Designing a nanobody against the ribosomal silencing factor RsfS

The surface that the nanobody covered on RsfS, a ribosomal silencing factor from Nitrospirota, was a stretch of beta sheet bordered by loops and a short helical region. All structures and changes in binding described here came from computation, not measurement.

The target: MSVSESKAKALAVASAILDKKATDVLILHIAKLTSVADYLVIGSGDSERQARAMADHVGDVLTAQGHRPLSTEGASSAKWVVMDFGDVIVHIFQKDIREHYALERLWGDAGQIRLPEERAVKAAPPTRTATRPARTRKRV

The starting nanobody: QVQLQESGGGLVQAGGSLRLSCAASGSISDMEADTWYRQAPGKQREWVATMIYSRLKFYASSVEGRFTLSRDNAKNTVYLQMNSLKPEDTAVYYCNLKQDLGEYWGQGTQVTVSS

Structure prediction before any mutation:
């Protein structure tokens, strides 16, 4: 019926880390590839402080929605923070660490949403027009 | 510097089980990704399973439900328990460790599943 609750949670996570100026934000839909989770959300920060702020903000936003993480790993060093919400797993990396681990390569067949393109156009689908508008019909 | 030693391969009948081990020397970081790959003759190396932070585990769809990762932190060893083995699981299995900014490979262990 609705966009799945997992997708909404993944989008809320992505928005939360973008509020803290995350870069290279990527949402991977992996439900068809594994039973571990439905979505991965991956983002980068430039520093320990920024990565920690992103993780804290994700925690605050999702707790306010009634979602507490099952676990959080790596928060002390903030080089690679993993927050496990069950159906959504969040990875917050410092940039050089992300390139090294390259976890998104494991999911090459996953559906992807990259941000901030999502932030700029998320509220509207690509305006390639209504998928079969009358004008296109006229040409045929 | 880290060195990896795989063990536990061998010949087994279809339906059987094997446990592979990947023992790491000098590994002390909790920020690690332990991955098993496999490569059959004439095929490209394929991802099998990954464990991150010694607890989050991901499996390729071809092995999920049959293979299980675990870790003995005291021995710095990751295990791949392989149950319900099929002839198509026949391959050289390699362990890979990414830790901090390093990447390390074992030399591989052969698994042969006969029908």
């Amino acid at each position: 019926m609705s966009v799945s609750e997992s997708k909404a949670k993944a989008l809320a996570v992505a928005s939360a880390i973008l509020d803290k100026k995350a870069t290279d934000v990527l949402i991977l839909h992996i439900a068809k590839l594994t039973s571990v989770a439905d979505y991965l959300v991956i983002g980068s920060g430039d520093s320990e402080r920024q990565a920690r702020a992103m993780a804290d903000h994700v925690g605050d936003v999702l707790t306010a929605q009634g979602h507490r993480p099952l676990s959080t790993e790596g928060a002390s060093s903030a080089k690679w923070v993993v927050m496990d919400f069950g159906d959504v797993i969040v990875h917050i990396f410092q940039k050089d660490i992300r390139e090294h681990y390259a976890l998104e390569r494991l999911w090459g067949d996953a559906g992807q949403i990259r941000l901030p393109e999502e932030r700029a156009v998320k509220a509207a689908p690509p305006t390639r027009t209504a998928t079969r508008p009358a004008r296109t019909r006229k040409r045929v | 510097q880290v060195q990896l030693q795989e063990s536990g391969g061998g010949l087994v009948q279809a339906g059987g089980s094997l446990r592979l081990s990947c023992a790491a020397s000098g590994s002390i970081s909790d920020m690690e990704a332990d991955t098993w790959y496999r490569q059959a003759p004439g095929k490209q190396r394929e991802w099998v399973a990954t464990m991150i932070y010694s607890r989050l585990k991901f499996y390729a769809s071809s092995v999920e439900g049959r293979f299980t990762l675990s870790r003995d932190n005291a021995k710095n060893t990751v295990y791949l328990q392989m149950n319900s083995l099929k002839p198509e699981d026949t391959a050289v299995y390699y362990c890979n460790l990414k830790q901090d900014l390093g990447e390390y490979w074992g030399q591989g262990t052969q698994v042969t599943v006969s029908s």

Numbering ran sequentially along each chain, with no antibody scheme. At the outset, the binder's CDR2 lay over the target's sheet, CDR1 reached the target's W80 and Y101, and CDR3 hydrogen-bonded to the target's backbone at H100 and Y101. Each variant was built on the best design so far, the incumbent, and compared with it. All substitutions were in the binder.

R55→L/K57→Y/L101→Q likely disfavored complex formation strongly. In CDR2, R55 had formed salt bridges with the target's E73 and D84 and a hydrogen bond with S71, which leucine could not supply. The binder's K57 had only grazed the target, while its L101 had rested against the target's H100. The variant could not be docked with confidence, leaving the cause open.

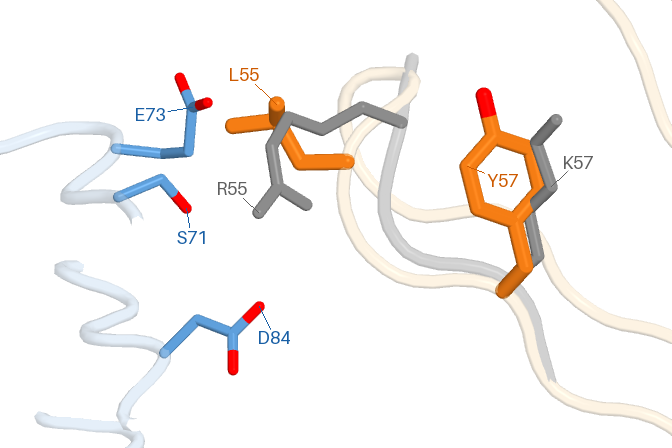
R55→L/K57→Y laid onto the earlier pose near S71, E73 and D84, with old side chains in gray, new ones in orange and target residues in blue. Here and below, any dashes link polar atoms that lie close in one sampled model; the description keeps to bonds found in a majority of the models.

For F58→Y, the predicted effect on binding was highly favorable, and this variant became the incumbent. The CDR2 phenylalanine had nestled among the target's V36, I89 and W107. Tyrosine kept those neighbors, reached L40 and hydrogen-bonded to H91. Its hydroxyl apparently found a polar partner in an otherwise greasy pocket.

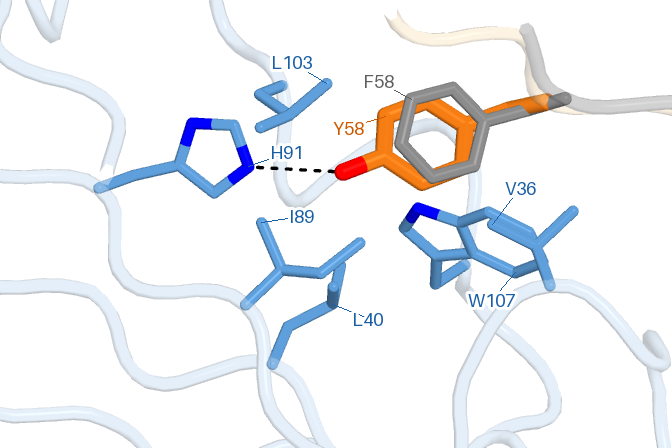
F58→Y among the target's V36, L40, I89, H91 and W107.

The sequence containing S54→D/R55→W/Q99→S was predicted to bind much more loosely. Tryptophan spread over the target's S71, E73, V82 and D84 but gave up the salt bridge to E73, while S99 in CDR3 gained a backbone hydrogen bond to the target's H100. D54 made no lasting contact. Adding an acid and removing a base near an acidic patch may have been costly.

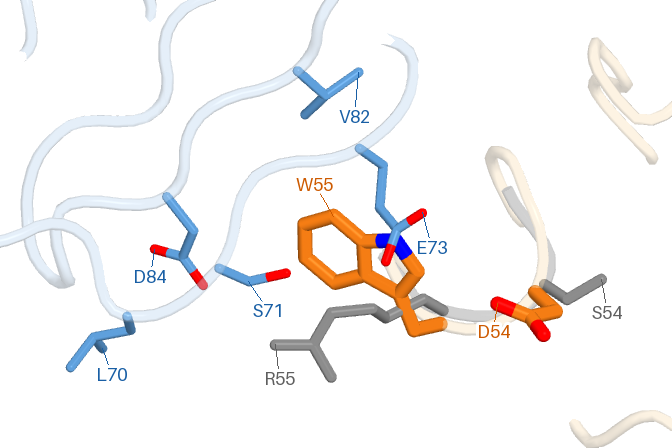
R55→W and S54→D near the target's S71, E73, V82 and D84.

D100→L likely worked strongly against complex formation. The backbone of this CDR3 residue had hydrogen-bonded to the target's H100 and Y101. With leucine, the nanobody adopted a different pose, and the new side chain lay against the target's R105 and L106. The contacts did not reveal why it moved.

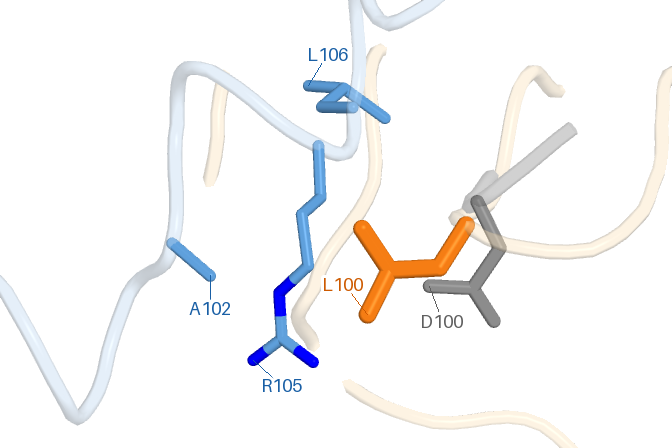
D100→L by the target's A102, R105 and L106, with the old binder laid onto the new pose.

For K57→R, the computed effect on binding was essentially null, and the incumbent stayed. Both basic side chains merely brushed the target's V36, so this CDR2 position probably had little to gain or lose from the exchange.

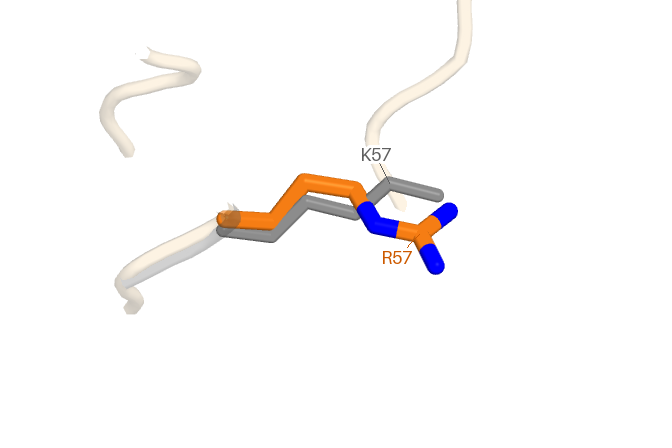
K57→R, with no target residue close enough to be drawn.

The sequence containing A33→M/R55→W/D100→L was predicted to bind more tightly and became the incumbent. In CDR1, alanine had touched only the target's Y101, whereas methionine extended to W80, L103 and L106 as well. W55 covered the target's S71, E73 and D84 and hydrogen-bonded to E73. L100 leaned on the target's K79 and kept a backbone bond to Y101. Since the latter two substitutions had appeared in poorer variants, methionine filling a hydrophobic hollow was a plausible source of the gain, but it was never tested alone.

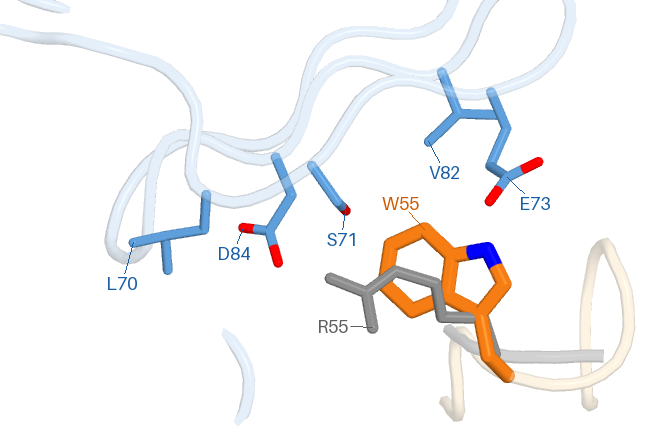
R55→W beside the target's S71, E73, V82 and D84.

W55→E/Y59→H/L100→N likely left complex formation about unchanged, and was not kept. Glutamate lost the tryptophan's broad contact, though the neighboring binder residue S54 picked up hydrogen bonds to the target's E73. H59 stayed peripheral, like the tyrosine, and N100 made backbone bonds to the target's H100 and Y101. Neither W55 nor L100 seemed indispensable.

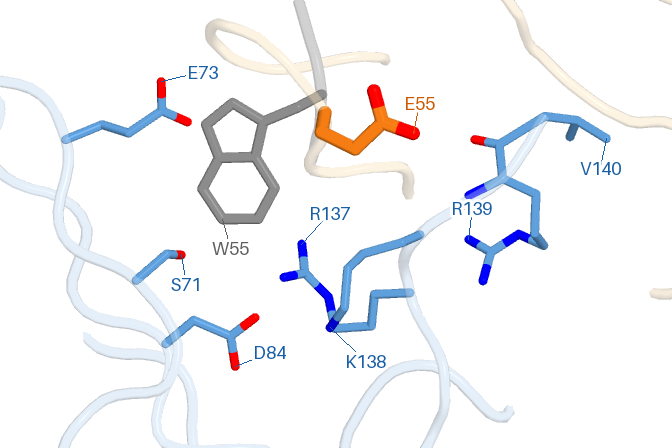
W55→E near the target's S71, E73, D84 and K138.

For Y53→H/Y58→R/Y59→L, the predicted effect on binding was severely unfavorable. In CDR2, Y53 had lain against the target's E73, W80 and V82 and hydrogen-bonded to the backbone of W80; histidine scarcely reached E73. R58 abandoned the target's V36, L40, I89 and H91 and formed a salt bridge with D109. L59 made no stable contact, and the pose shifted. The new ion pair apparently could not replace the lost aromatic packing.

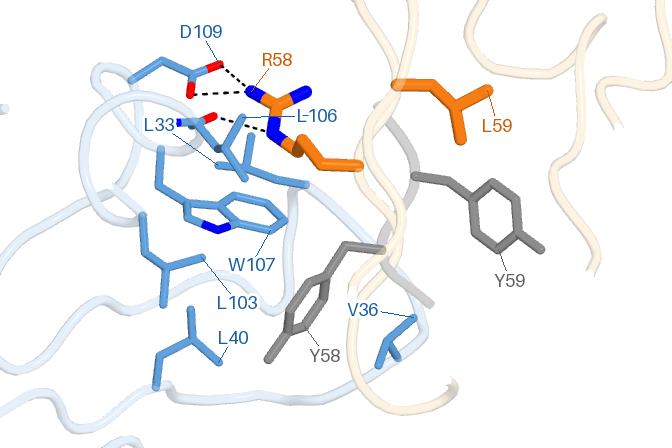
Y58→R and Y59→L near the target's L33, V36, L40, W107 and D109.

The sequence containing M33→K/L56→W/L100→Y was expected to bind more loosely. Lysine hydrogen-bonded to the backbone of the target's Y101 but lost W80, L103 and L106, as might happen to a charge at a hydrophobic site. W56 in CDR2 traded the target's I89 for E73, V82 and D84, and Y100 added the target's I97. Despite these new contacts, the pose slid and the binder's Y58 lost touch with L40.

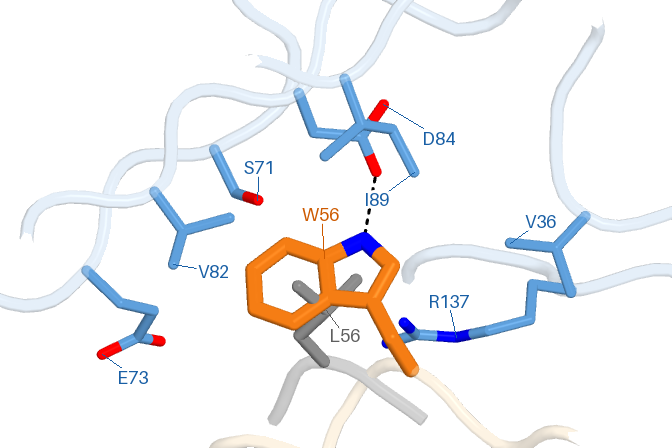
L56→W near the target's E73, V82, D84 and I89.

G102→S likely made little difference to complex formation, and was not adopted. The CDR3 serine gained a backbone hydrogen bond to the target's H100, as did the binder's L100, while its Q99 lost one. The loop seemed mainly to redistribute its bonds.

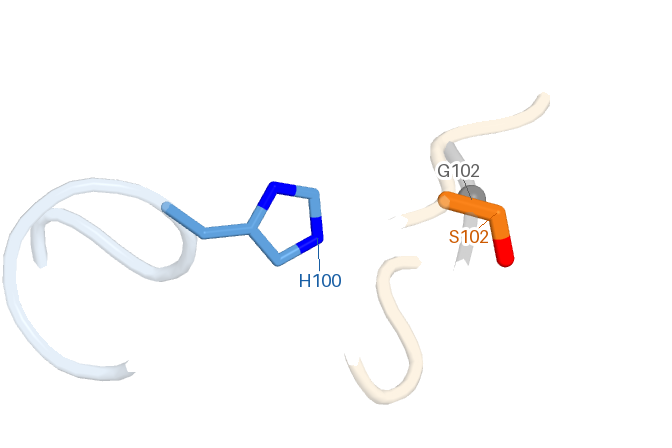
G102→S next to the target's H100.

For I52→T/Y53→F/Y58→L, the modelled effect on binding was strongly unfavorable. In CDR2, T52 kept the target's W80 but lost L103. F53 preserved the ring contacts but lacked the hydroxyl to bond with the backbone of the target's W80. L58 retained only W107 from the tyrosine's pocket, and the pose shifted. Any of these losses could have contributed.

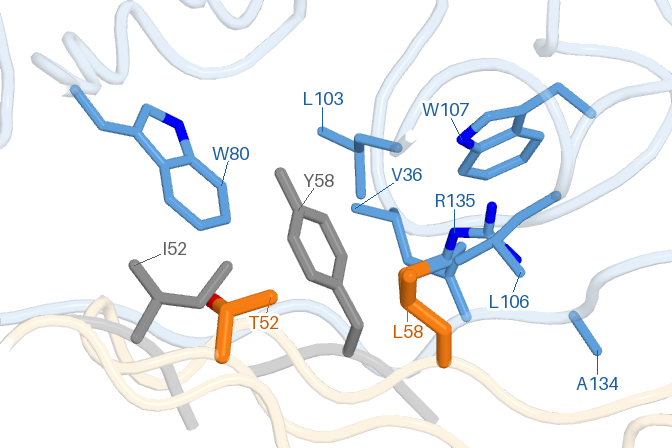
Y58→L and I52→T near the target's V36, W80, L103 and W107.

The sequence containing M33→V/L56→T/K57→L was predicted to bind less tightly. Valine still met the target's W80 and Y101 but seemed too short for L103 and L106. T56 exchanged the target's I89 for V82 and hydrogen bonds to E73, and L57 stayed marginal. The binder's Y53 also lost its packing against W80. Extra polar bonds apparently did not offset the thinner hydrophobic contact.

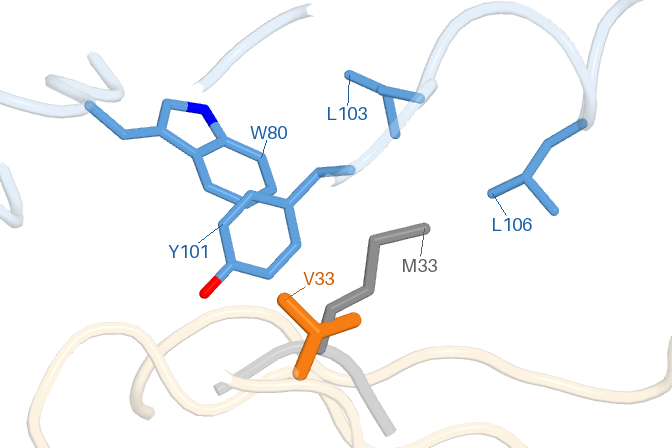
M33→V facing the target's W80, Y101, L103 and L106.

M33→E/Y53→I/K98→S likely disfavored complex formation heavily. It put an acid where methionine had met hydrophobic residues, removed the tyrosine bonded to the target's W80, and shortened the CDR3 lysine that had bonded to the backbone of the target's H100 and Y101. No reliable arrangement of the complex emerged, so these effects could not be separated.

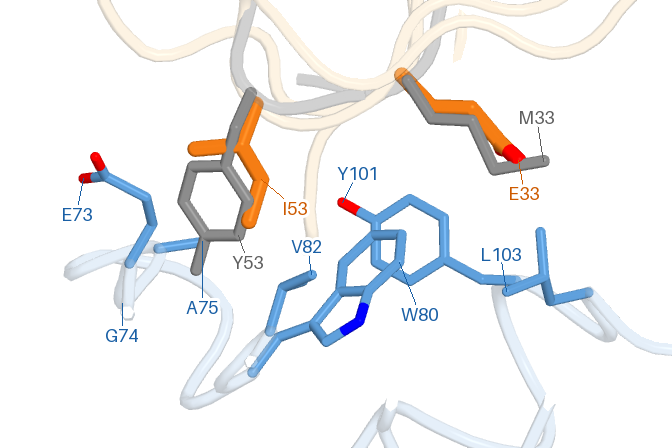
Y53→I and M33→E near the target's E73, W80, V82, Y101 and L103.

For I52→L/Y59→L/G102→V, the predicted effect on binding was roughly null, leaving the incumbent in place. L52 met the target's W80 and L103 just as isoleucine had, suggesting that an aliphatic residue of the same size would serve. L59 remained at the fringe, and V102 made a backbone bond to the target's H100.

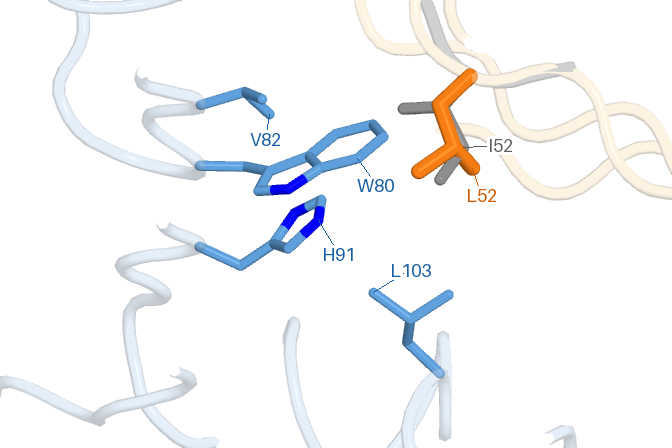
I52→L among the target's W80, V82, H91 and L103.

The sequence containing T50→V/I52→Y/Y53→T was computed to bind far more loosely. V50 in CDR2 kept the threonine's contact with the target's L106. Y52 lost the target's L103, and T53 held only E73, giving up W80 and V82. The binder's Y58 also lost L40 and its bond to H91, so the disturbance appeared to spread along the loop.

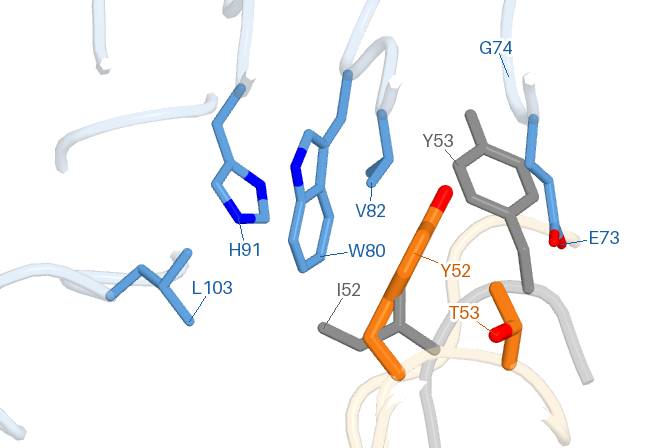
I52→Y and Y53→T near the target's E73, W80, V82, H91 and L103.

M33→Y/L100→T/G102→Q likely disfavored complex formation. Y33 touched the target's W80 and Y101 but not L103 or L106, and the nearby binder residue M31 lost its hold on the target's K79, W80 and Y101. T100 made backbone bonds to the target's H100 and Y101, while Q102 stayed marginal. A rigid ring may have fitted less well than flexible methionine.

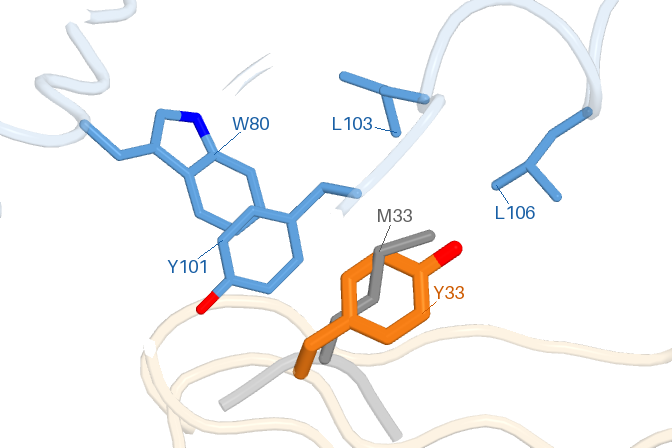
M33→Y facing the target's W80, Y101, L103 and L106.

For I52→F, the predicted effect on binding was highly unfavorable. Phenylalanine kept the target's W80 and L103 and added V82 and H91, yet the binder's framework lost contacts, W47 with the target's W107 and S61 with L33. The ring may have been too bulky to let the rest of the nanobody settle. Touching more residues did not guarantee a better design.

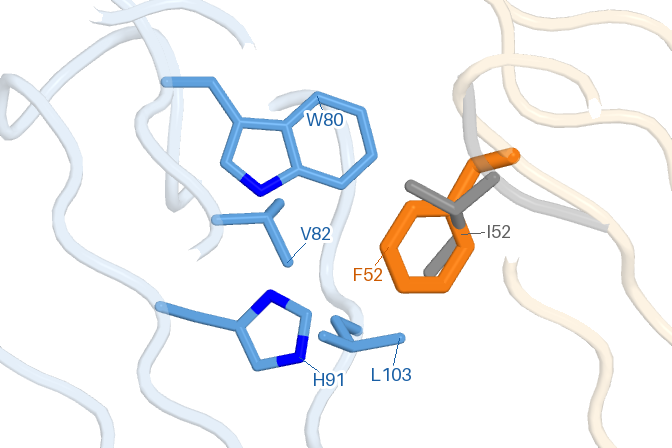
I52→F among the target's W80, V82, H91 and L103.

The sequence containing M31→P/L56→M/Q99→S was predicted to bind more tightly and became the incumbent. In CDR1, proline gave up the target's K79 but lay against W80 and Y101, keeping the backbone bond to Y101. M56 extended from the target's I89 to V82 and D84, and S99 made backbone bonds to both H100 and Y101 of the target. These gains may have outweighed the contacts lost between the binder's M33 and L106 and its I52 and L103, though no substitution could be credited alone.

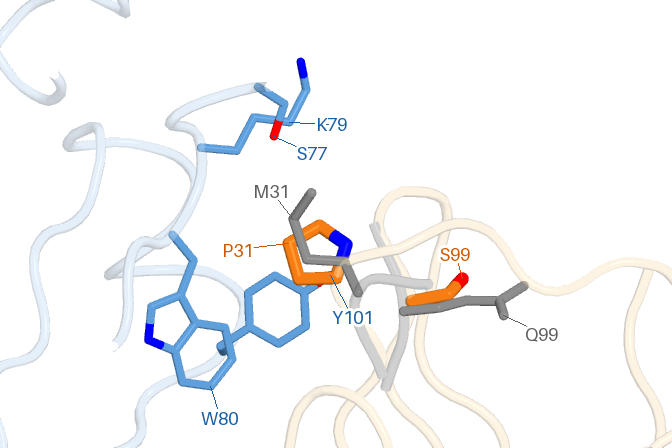
M31→P and Q99→S near the target's K79, W80 and Y101.

That variant was the best overall, with a confidently modelled interface and predicted binding far better than at the start. It carried M31→P/A33→M/R55→W/L56→M/F58→Y/Q99→S/D100→L.

The final nanobody: QVQLQESGGGLVQAGGSLRLSCAASGSISDPEMDTWYRQAPGKQREWVATMIYSWMKYYASSVEGRFTLSRDNAKNTVYLQMNSLKPEDTAVYYCNLKSLLGEYWGQGTQVTVSS

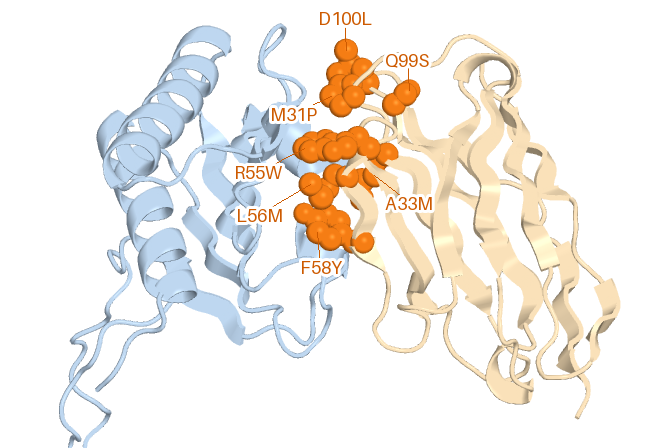
The final complex, with the target in pale blue, the binder in pale orange and side chains that differ from the start as orange spheres.

Taken together, the predictions favored a binder that covered the target's hydrophobic surface and met its polar groups precisely. The clearest preference was tyrosine at binder position 58, with its ring among the target's V36, L40, I89 and W107 and its hydroxyl at H91. Position 52 favored a medium aliphatic residue against the target's W80. With less certainty, because they changed only in combinations, position 53 favored tyrosine bonded to the backbone of W80, position 33 a flexible hydrophobe reaching the target's Y101 and L103, and position 56 methionine across V82 and I89. Proline at 31 suited the site by W80 and Y101.

The best designs also kept the binder's K98 and the CDR3 backbone hydrogen-bonded to the target's H100 and Y101, and framework W47 against L106 and W107. Binder positions 57, 59 and 102 appeared tolerant, while outcomes at 55 and 100 depended on the accompanying residues. The predictions argued against an aromatic ring at 52 and, more tentatively, against a charged, short or bulky residue at 33, an acid at 54, replacing Y53, or giving up the ring at 58.